User: The target, a four helix bundle protein, is: MEHPSADLKERTKKFALRIIRVVRSLPPGLEGRMIGKQLLRSGTSVAANYRAVCRARSRPEFLAKLAIVIEKADETAFWLELLTDAGLIAEAKLKDLQSEANQLVAIFNASRTTAKKGVHSTINNQKSTIPDKKAS
The starting minibinder is: MEEYAEFLEEFVEDHSDIGQGEELKKLVEKLENNGKSDESLDEVILYFFTAGDLTEEEEDEFFEKLDELF

Computed backbone of the complex, before any changes:
């Protein structure tokens, strides 16, 4: 079976589109605009940086880009939480999206753990299996 | 959706780093052809925040303009 990197590309894209929809649905006002800008940036960054993970040409580059993806997914979960805590959108409406953000964090953390152990990541594209020539 | 097309063309011209691709032209045509749908706007927003290396100021400018249009 081929790796699920194509599924994660599409999954992170769909995640970003859902974030965009939430931002556009926020009520007018300073709080909605401020939080919405941050949410928009962090949520779309998940998708964009995952594309960079897929294009990584070395294990160090893969790990660096993956760390960014994890950071942005976790940040997105925070902004979603803040939206509900500030009363800008009902918690029930964001529950599934919040869960998806947390699931992405968990998925990417597992991928990072696997890659740090020196196992070639089969979840990523084939370029991430570059043989290591580091010193003896 | 002519206001969107004019904004996108002008924004691309002012920010040459993201105005390189035929992808932006395709998005503008898609927006003009499909009209003002939530899905079309979502894809335009996704393109701008994922395709280019926008500075924080450029992202704020883009977001504010979209907010004015909708």
């Amino acid at each position: 079976m081929e790796h699920p990197s194509a599924d994660l590309k599409e999954r992170t894209k769909k995640f970003a589109l859902r974030i965009i929809r939430v931002v556009r649905s926020l009520p007018p006002g300073l709080e909605g605009r401020m939080i919405g800008k941050q949410l928009l940036r962090s949520g779309t960054s998940v998708a964009a940086n995952y594309r960079a993970v897929c294009r990584a040409r070395s294990r160090p580059e893969f790990l660096a880009k993956l760390a960014i993806v994890i950071e942005k997914a976790d940040e997105t979960a925070f902004w979603l939480e803040l939206l509900t805590d500030a009363g800008l959108i009902a918690e029930a409406k964001l529950k599934d999206l919040q869960s998806e953000a947390n699931q992405l964090v968990a998925i990417f953390n597992a991928s990072r753990t696997t890659a740090k152990k020196g196992v070639h990541s089969t979840i990523n594209n084939q370029k991430s299996t570059i043989p290591d020539k580091k010193a003896s | 959706m002519e206001e969107y097309a004019e904004f996108l063309e002008e924004f691309v011209e002012d920010h040459s780093d993201i105005g390189q691709g035929e992808e932006l032209k395709k998005l503008v045509e898609k927006l003009e052809n499909n009209g003002k749908s939530d899905e079309s706007l979502d894809e335009v927003i996704l393109y701008f925040f994922t395709a280019g290396d926008l500075t924080e100021e450029e992202e704020d400018e883009f977001f504010e303009k979209l907010d004015e249009l909708f």
Where do they meet?

Advisor: Binder helices 3 and 4 cover a hydrophobic patch, target Leu17, Ile20 and Leu40, bordered by arginines and lysines. All structures and outcomes here come from computation, not measurement. Each round modifies the current lead; edited residues are the binder's, and those they touch are the target's.

User: What about glutamine in place of Asp38 and phenylalanine in place of Glu43?

Advisor: Asp38 touches Arg21 and salt-bridges Arg24; Glu43 grazes Leu17. The pair is expected to hurt. No reliable placement emerges, perhaps because acids suit this basic edge.

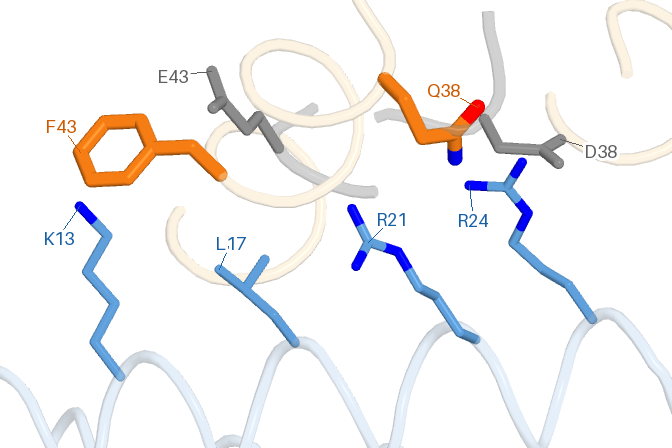
Gln38 and Phe43 near target Leu17, Arg21 and Arg24, with old side chains gray, new ones orange and target residues blue. In every panel, a dashed line is a polar contact in that particular model; the text follows the consensus of the predictions, so the two can differ.

User: Isoleucine in place of Glu23, aspartate in place of Asn33, phenylalanine in place of Asp67?

Advisor: Only Asp67 reaches the target, brushing Arg33. Predicted affinity is about level, so the lead stays. Phe67 rests against Arg33, which also pairs with binder Glu64, without evident benefit.

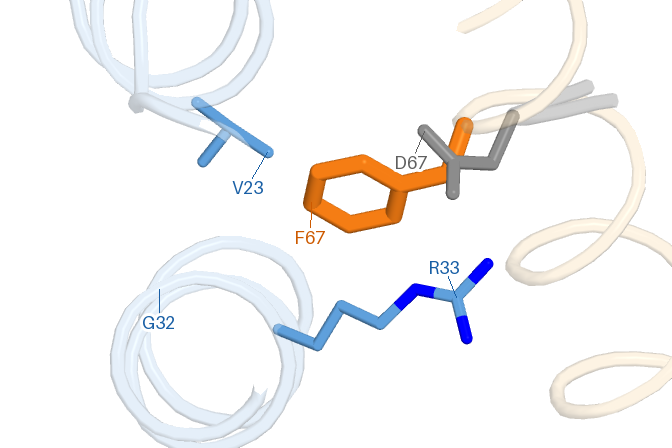
Phe67 near target Val23, Gly32 and Arg33.

User: Tyrosine in place of Asp60, aspartate in place of Phe63?

Advisor: Asp60 skims Lys37; Phe63 lies against Lys37 and Leu40. The calculation disfavors this. The binder's position becomes uncertain, plausibly because a charge sits poorly against leucine.

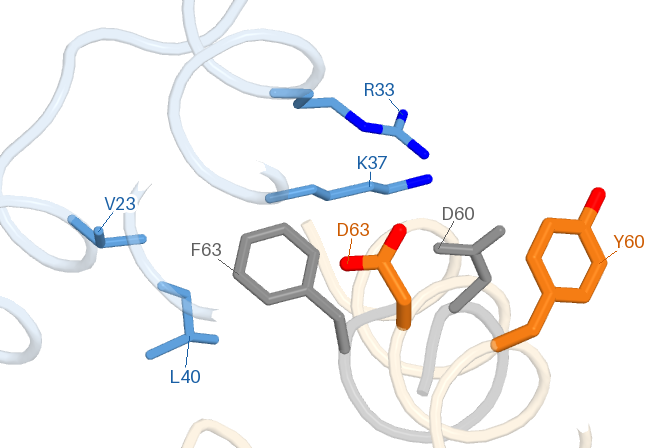
Asp63 and Tyr60, overlaid on the earlier pose, near target Lys37 and Leu40.

User: Lysine in place of Leu46, asparagine in place of Glu64?

Advisor: Leu46 nestles among Lys13, Leu17 and Ile20; Glu64 has no lasting contact. Predicted affinity falls. Docking is unresolved; lysine probably suits neither the hydrophobic patch nor its positive surroundings.

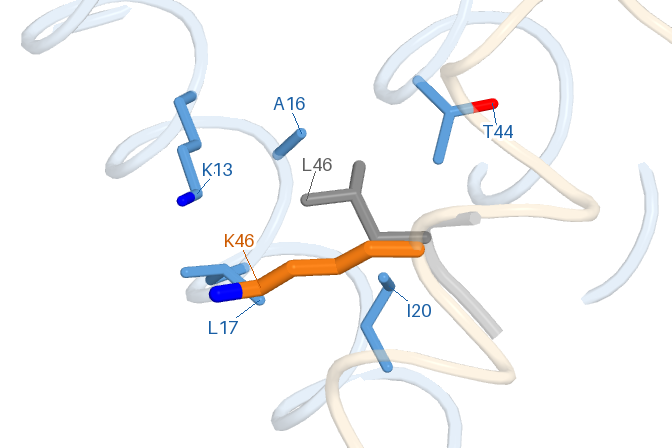
Lys46, overlaid on the earlier pose, near target Lys13, Leu17 and Ile20.

User: Lysine in place of Gly21, tryptophan in place of Phe49, glutamine in place of Phe70?

Advisor: Only Phe49 engages the target, at Leu40 and Thr44. This round is predicted to stabilize the complex greatly and becomes the current lead. Trp49 also reaches Arg41, and Gln70 hydrogen-bonds to Arg24's backbone. The broader ring and the new bond may both contribute.

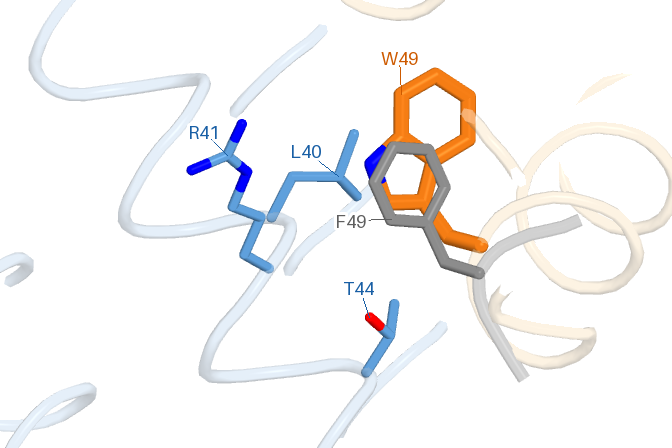
Trp49 near target Leu40, Arg41 and Thr44.

User: Threonine in place of Tyr4, aspartate in place of Glu43, methionine in place of Glu56?

Advisor: Tyr4 and Glu43 graze Arg24 and Leu17, respectively; Glu56 salt-bridges Lys37. Predicted affinity falls sharply. No dependable arrangement appears, possibly in part because methionine cannot keep that bridge.

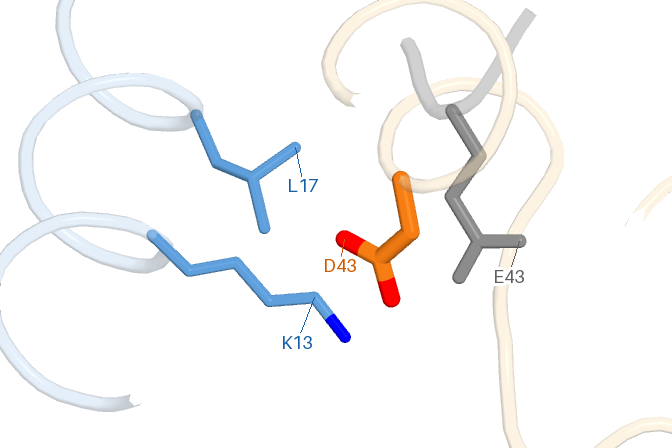
Asp43 near target Lys13 and Leu17.

User: Asparagine in place of Asp17, methionine in place of Phe63?

Advisor: Asp17 lacks a steady partner; Phe63 now touches Val23, Arg33, Lys37 and Leu40. The calculation favors the pair, and both carry forward. Met63 trades Val23 for Gly36, while binder Glu59 and Asp67 gain contacts. A flexible chain may let helix 4 settle better.

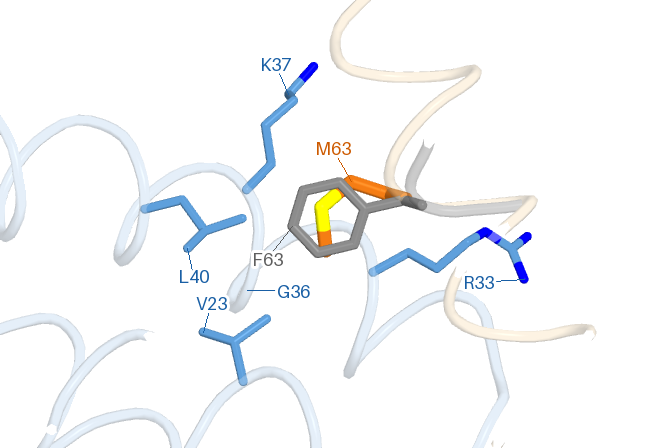
Met63 near target Arg33, Gly36, Lys37 and Leu40.

User: Lysine in place of Glu6, phenylalanine in place of Trp49, tyrosine in place of Asp67?

Advisor: Glu6 makes no regular contact. Trp49 spans Lys37, Leu40, Arg41 and Thr44; Asp67 meets Pro28 and Gly29 and salt-bridges Arg33. These edits are computed to be unfavorable. Phe49 keeps only Leu40 and Thr44, while Tyr67 touches Arg33 and hydrogen-bonds to Gly32's backbone. The smaller ring at 49 may be the cost.

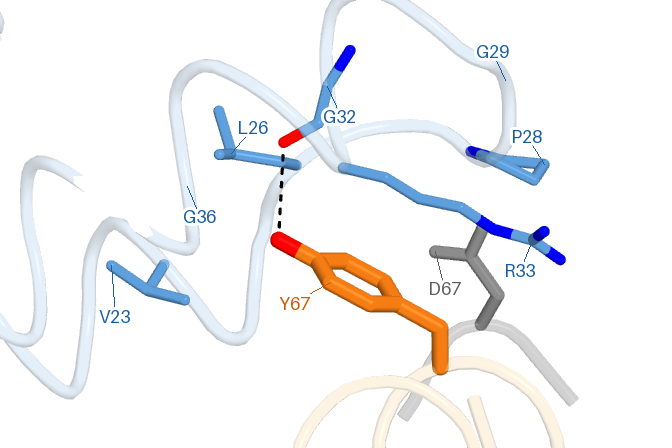
Tyr67 near target Val23, Gly32 and Arg33.

User: Glutamine in place of both Asp38 and Trp49, leucine in place of Asp42?

Advisor: Both aspartates pair with Arg24, Asp42 also with Arg21, and Trp49 covers the area around Leu40. This is expected to hurt badly. The model finds no convincing fit, probably because salt bridges and aromatic packing go together.

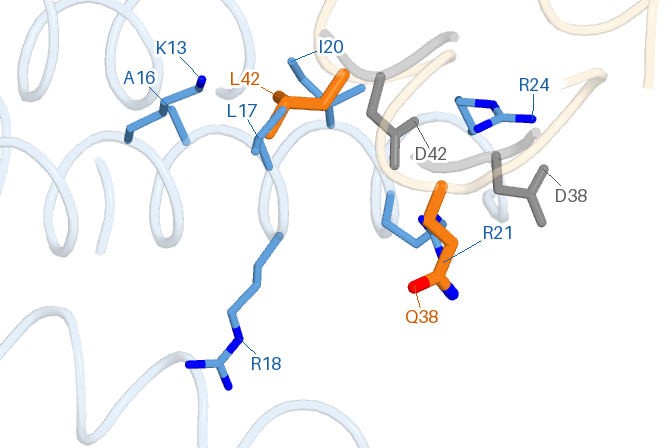
Leu42 and Gln38, overlaid on the earlier pose, near target Ile20, Arg21 and Arg24.

User: Asparagine in place of Asp38, aspartate in place of Glu43, leucine in place of Asp67?

Advisor: Asp38 bridges to Arg24 and Asp67 to Arg33; Glu43 leans on Leu17. The calculation strongly disfavors the set. New contacts are uncertain, but losing acids that face arginines is a plausible cause.

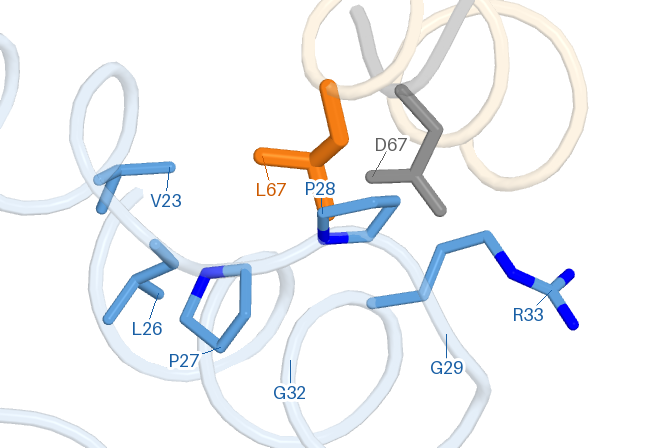
Leu67 near target Pro28, Gly29 and Arg33.

User: Glutamate in place of both Tyr4 and Leu41, leucine in place of Glu59?

Advisor: Tyr4 brushes Arg24, Leu41 presses against it, and Glu59 touches Lys37 and salt-bridges Arg41. The edits are predicted to destabilize the complex severely. No clear pose results; lost packing and lost charge pairing could both matter.

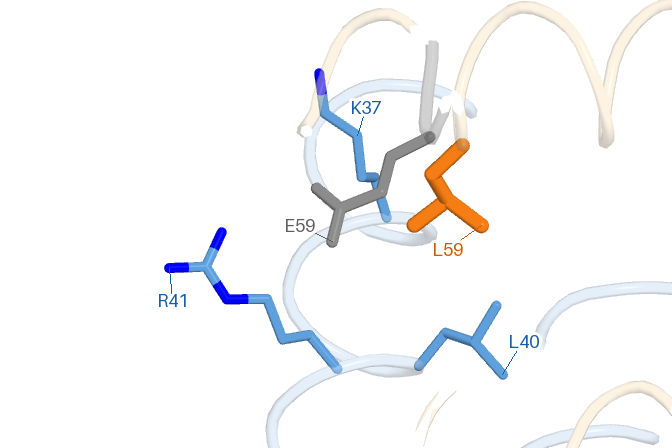
Leu59 near target Lys37, Leu40 and Arg41.

User: Serine in place of Trp49, tryptophan in place of Met63, glutamine in place of Asp67?

Advisor: Trp49 and Met63 share Lys37 and Leu40; Asp67 pairs with Arg33. Predicted affinity falls steeply. Ser49 reaches only Leu40 and Thr44, Trp63 exchanges Arg33 for Val23, and Gln67 hardly meets Arg33. Binder Glu56 and Glu59 lose contacts too, suggesting a wider loosening.

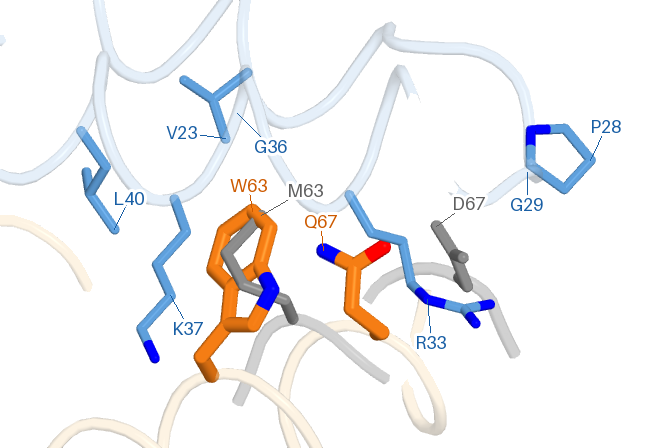
Trp63 and Gln67 near target Val23, Arg33 and Leu40.

User: Leucine in place of Ile45, isoleucine in place of Glu56?

Advisor: Ile45 sits against Ile20 and Arg24; Glu56 bridges to Lys37. The pair is computed to be highly unfavorable. Placement is unreliable, and either altered branching or the missing charge could be responsible.

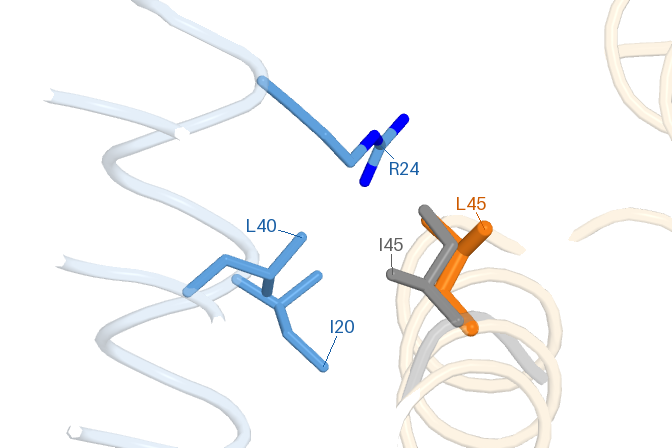
Leu45 near target Ile20, Arg24 and Leu40.

User: Serine in place of Tyr4, proline in place of Glu43?

Advisor: Tyr4 skims Arg24, and Glu43 rests on Leu17. This round is expected to hurt greatly. The interface is poorly defined, perhaps because proline disrupts helix 3.

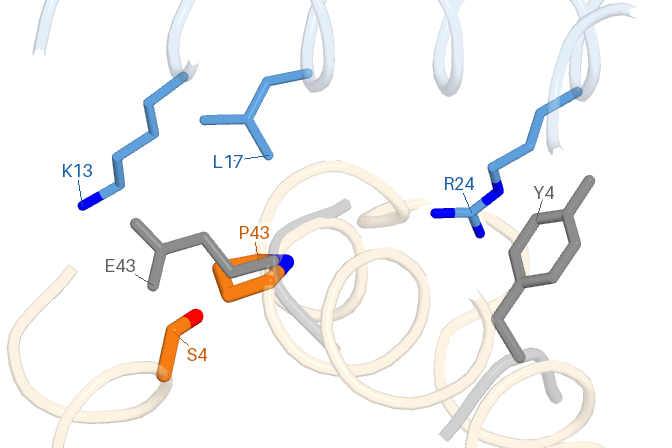
Pro43 and Ser4 near target Lys13, Leu17 and Arg24.

User: Aspartate in place of Glu39, proline in place of Glu56, leucine in place of Glu59?

Advisor: Glu39 grazes Arg21; Glu56 and Glu59 pair with Lys37 and Arg41. The combination is heavily disfavored by the calculation. It yields no trustworthy complex, likely because neither proline nor leucine can form those bridges.

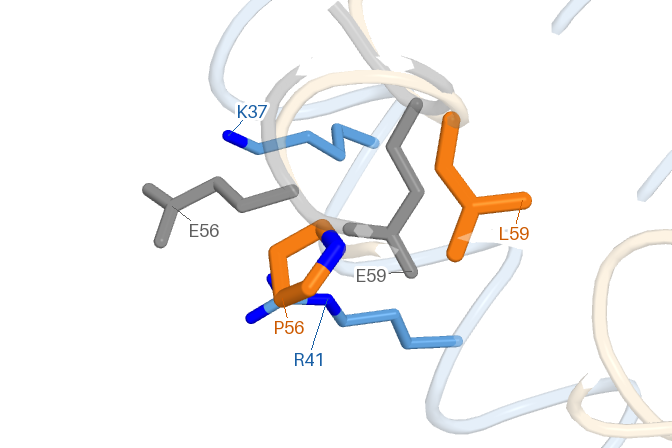
Leu59 and Pro56, overlaid on the earlier pose, near target Lys37 and Arg41.

User: Isoleucine in place of Ala5, aspartate in place of Glu56, tyrosine in place of Asp67?

Advisor: Ala5 has no consistent contact, Glu56 pairs with Lys37, and Asp67 meets Pro28, Gly29 and Arg33. Predicted affinity rises, making this the current lead. Asp56 bridges both Lys37 and Arg41; Tyr67 lies against Val23 and Arg33 and hydrogen-bonds to Val23's backbone. Either may help, and tyrosine's earlier setback may reflect its companion edits.

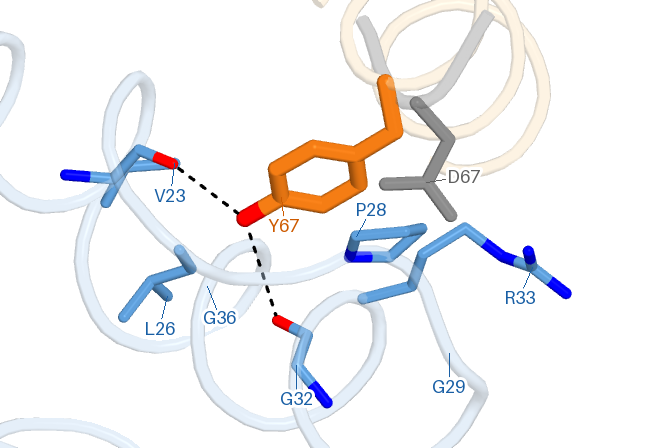
Tyr67 near target Val23, Gly32 and Arg33.

User: Which design is best overall?

Advisor: This last one, with predicted affinity far above the start. It carries Ile5, Asn17, Lys21, Trp49, Asp56, Met63, Tyr67 and Gln70: MEEYIEFLEEFVEDHSNIGQKEELKKLVEKLENNGKSDESLDEVILYFWTAGDLTDEEEDEFMEKLYELQ

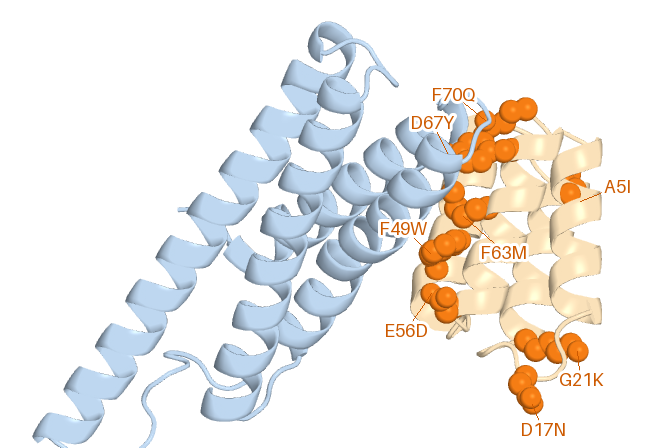
The final complex, target pale blue and binder pale orange, with side chains that differ from the start as orange spheres.

User: What does this target want from a binder?

Advisor: The predictions favor a hydrophobic center flanked by acids. Binder Ile45 and Leu46 cover the patch around target Ile20, while a large aromatic at 49 and a flexible methionine at 63 meet target Leu40.

On one flank, binder Asp38, Glu39 and Asp42 pair with target Arg21 or Arg24, with binder Leu41 packing alongside. On the other, acids at 56, 59 and 60 pair with target Lys37 or Arg41. Binder Tyr67 and Gln70 add hydrogen bonds to the target's backbone.

The calculations disfavor neutralizing those flanks, putting charges at 41, 46 or 63, shrinking 49, and placing proline in the contact helices. Because the edits come in groups, each single-position preference remains an inference.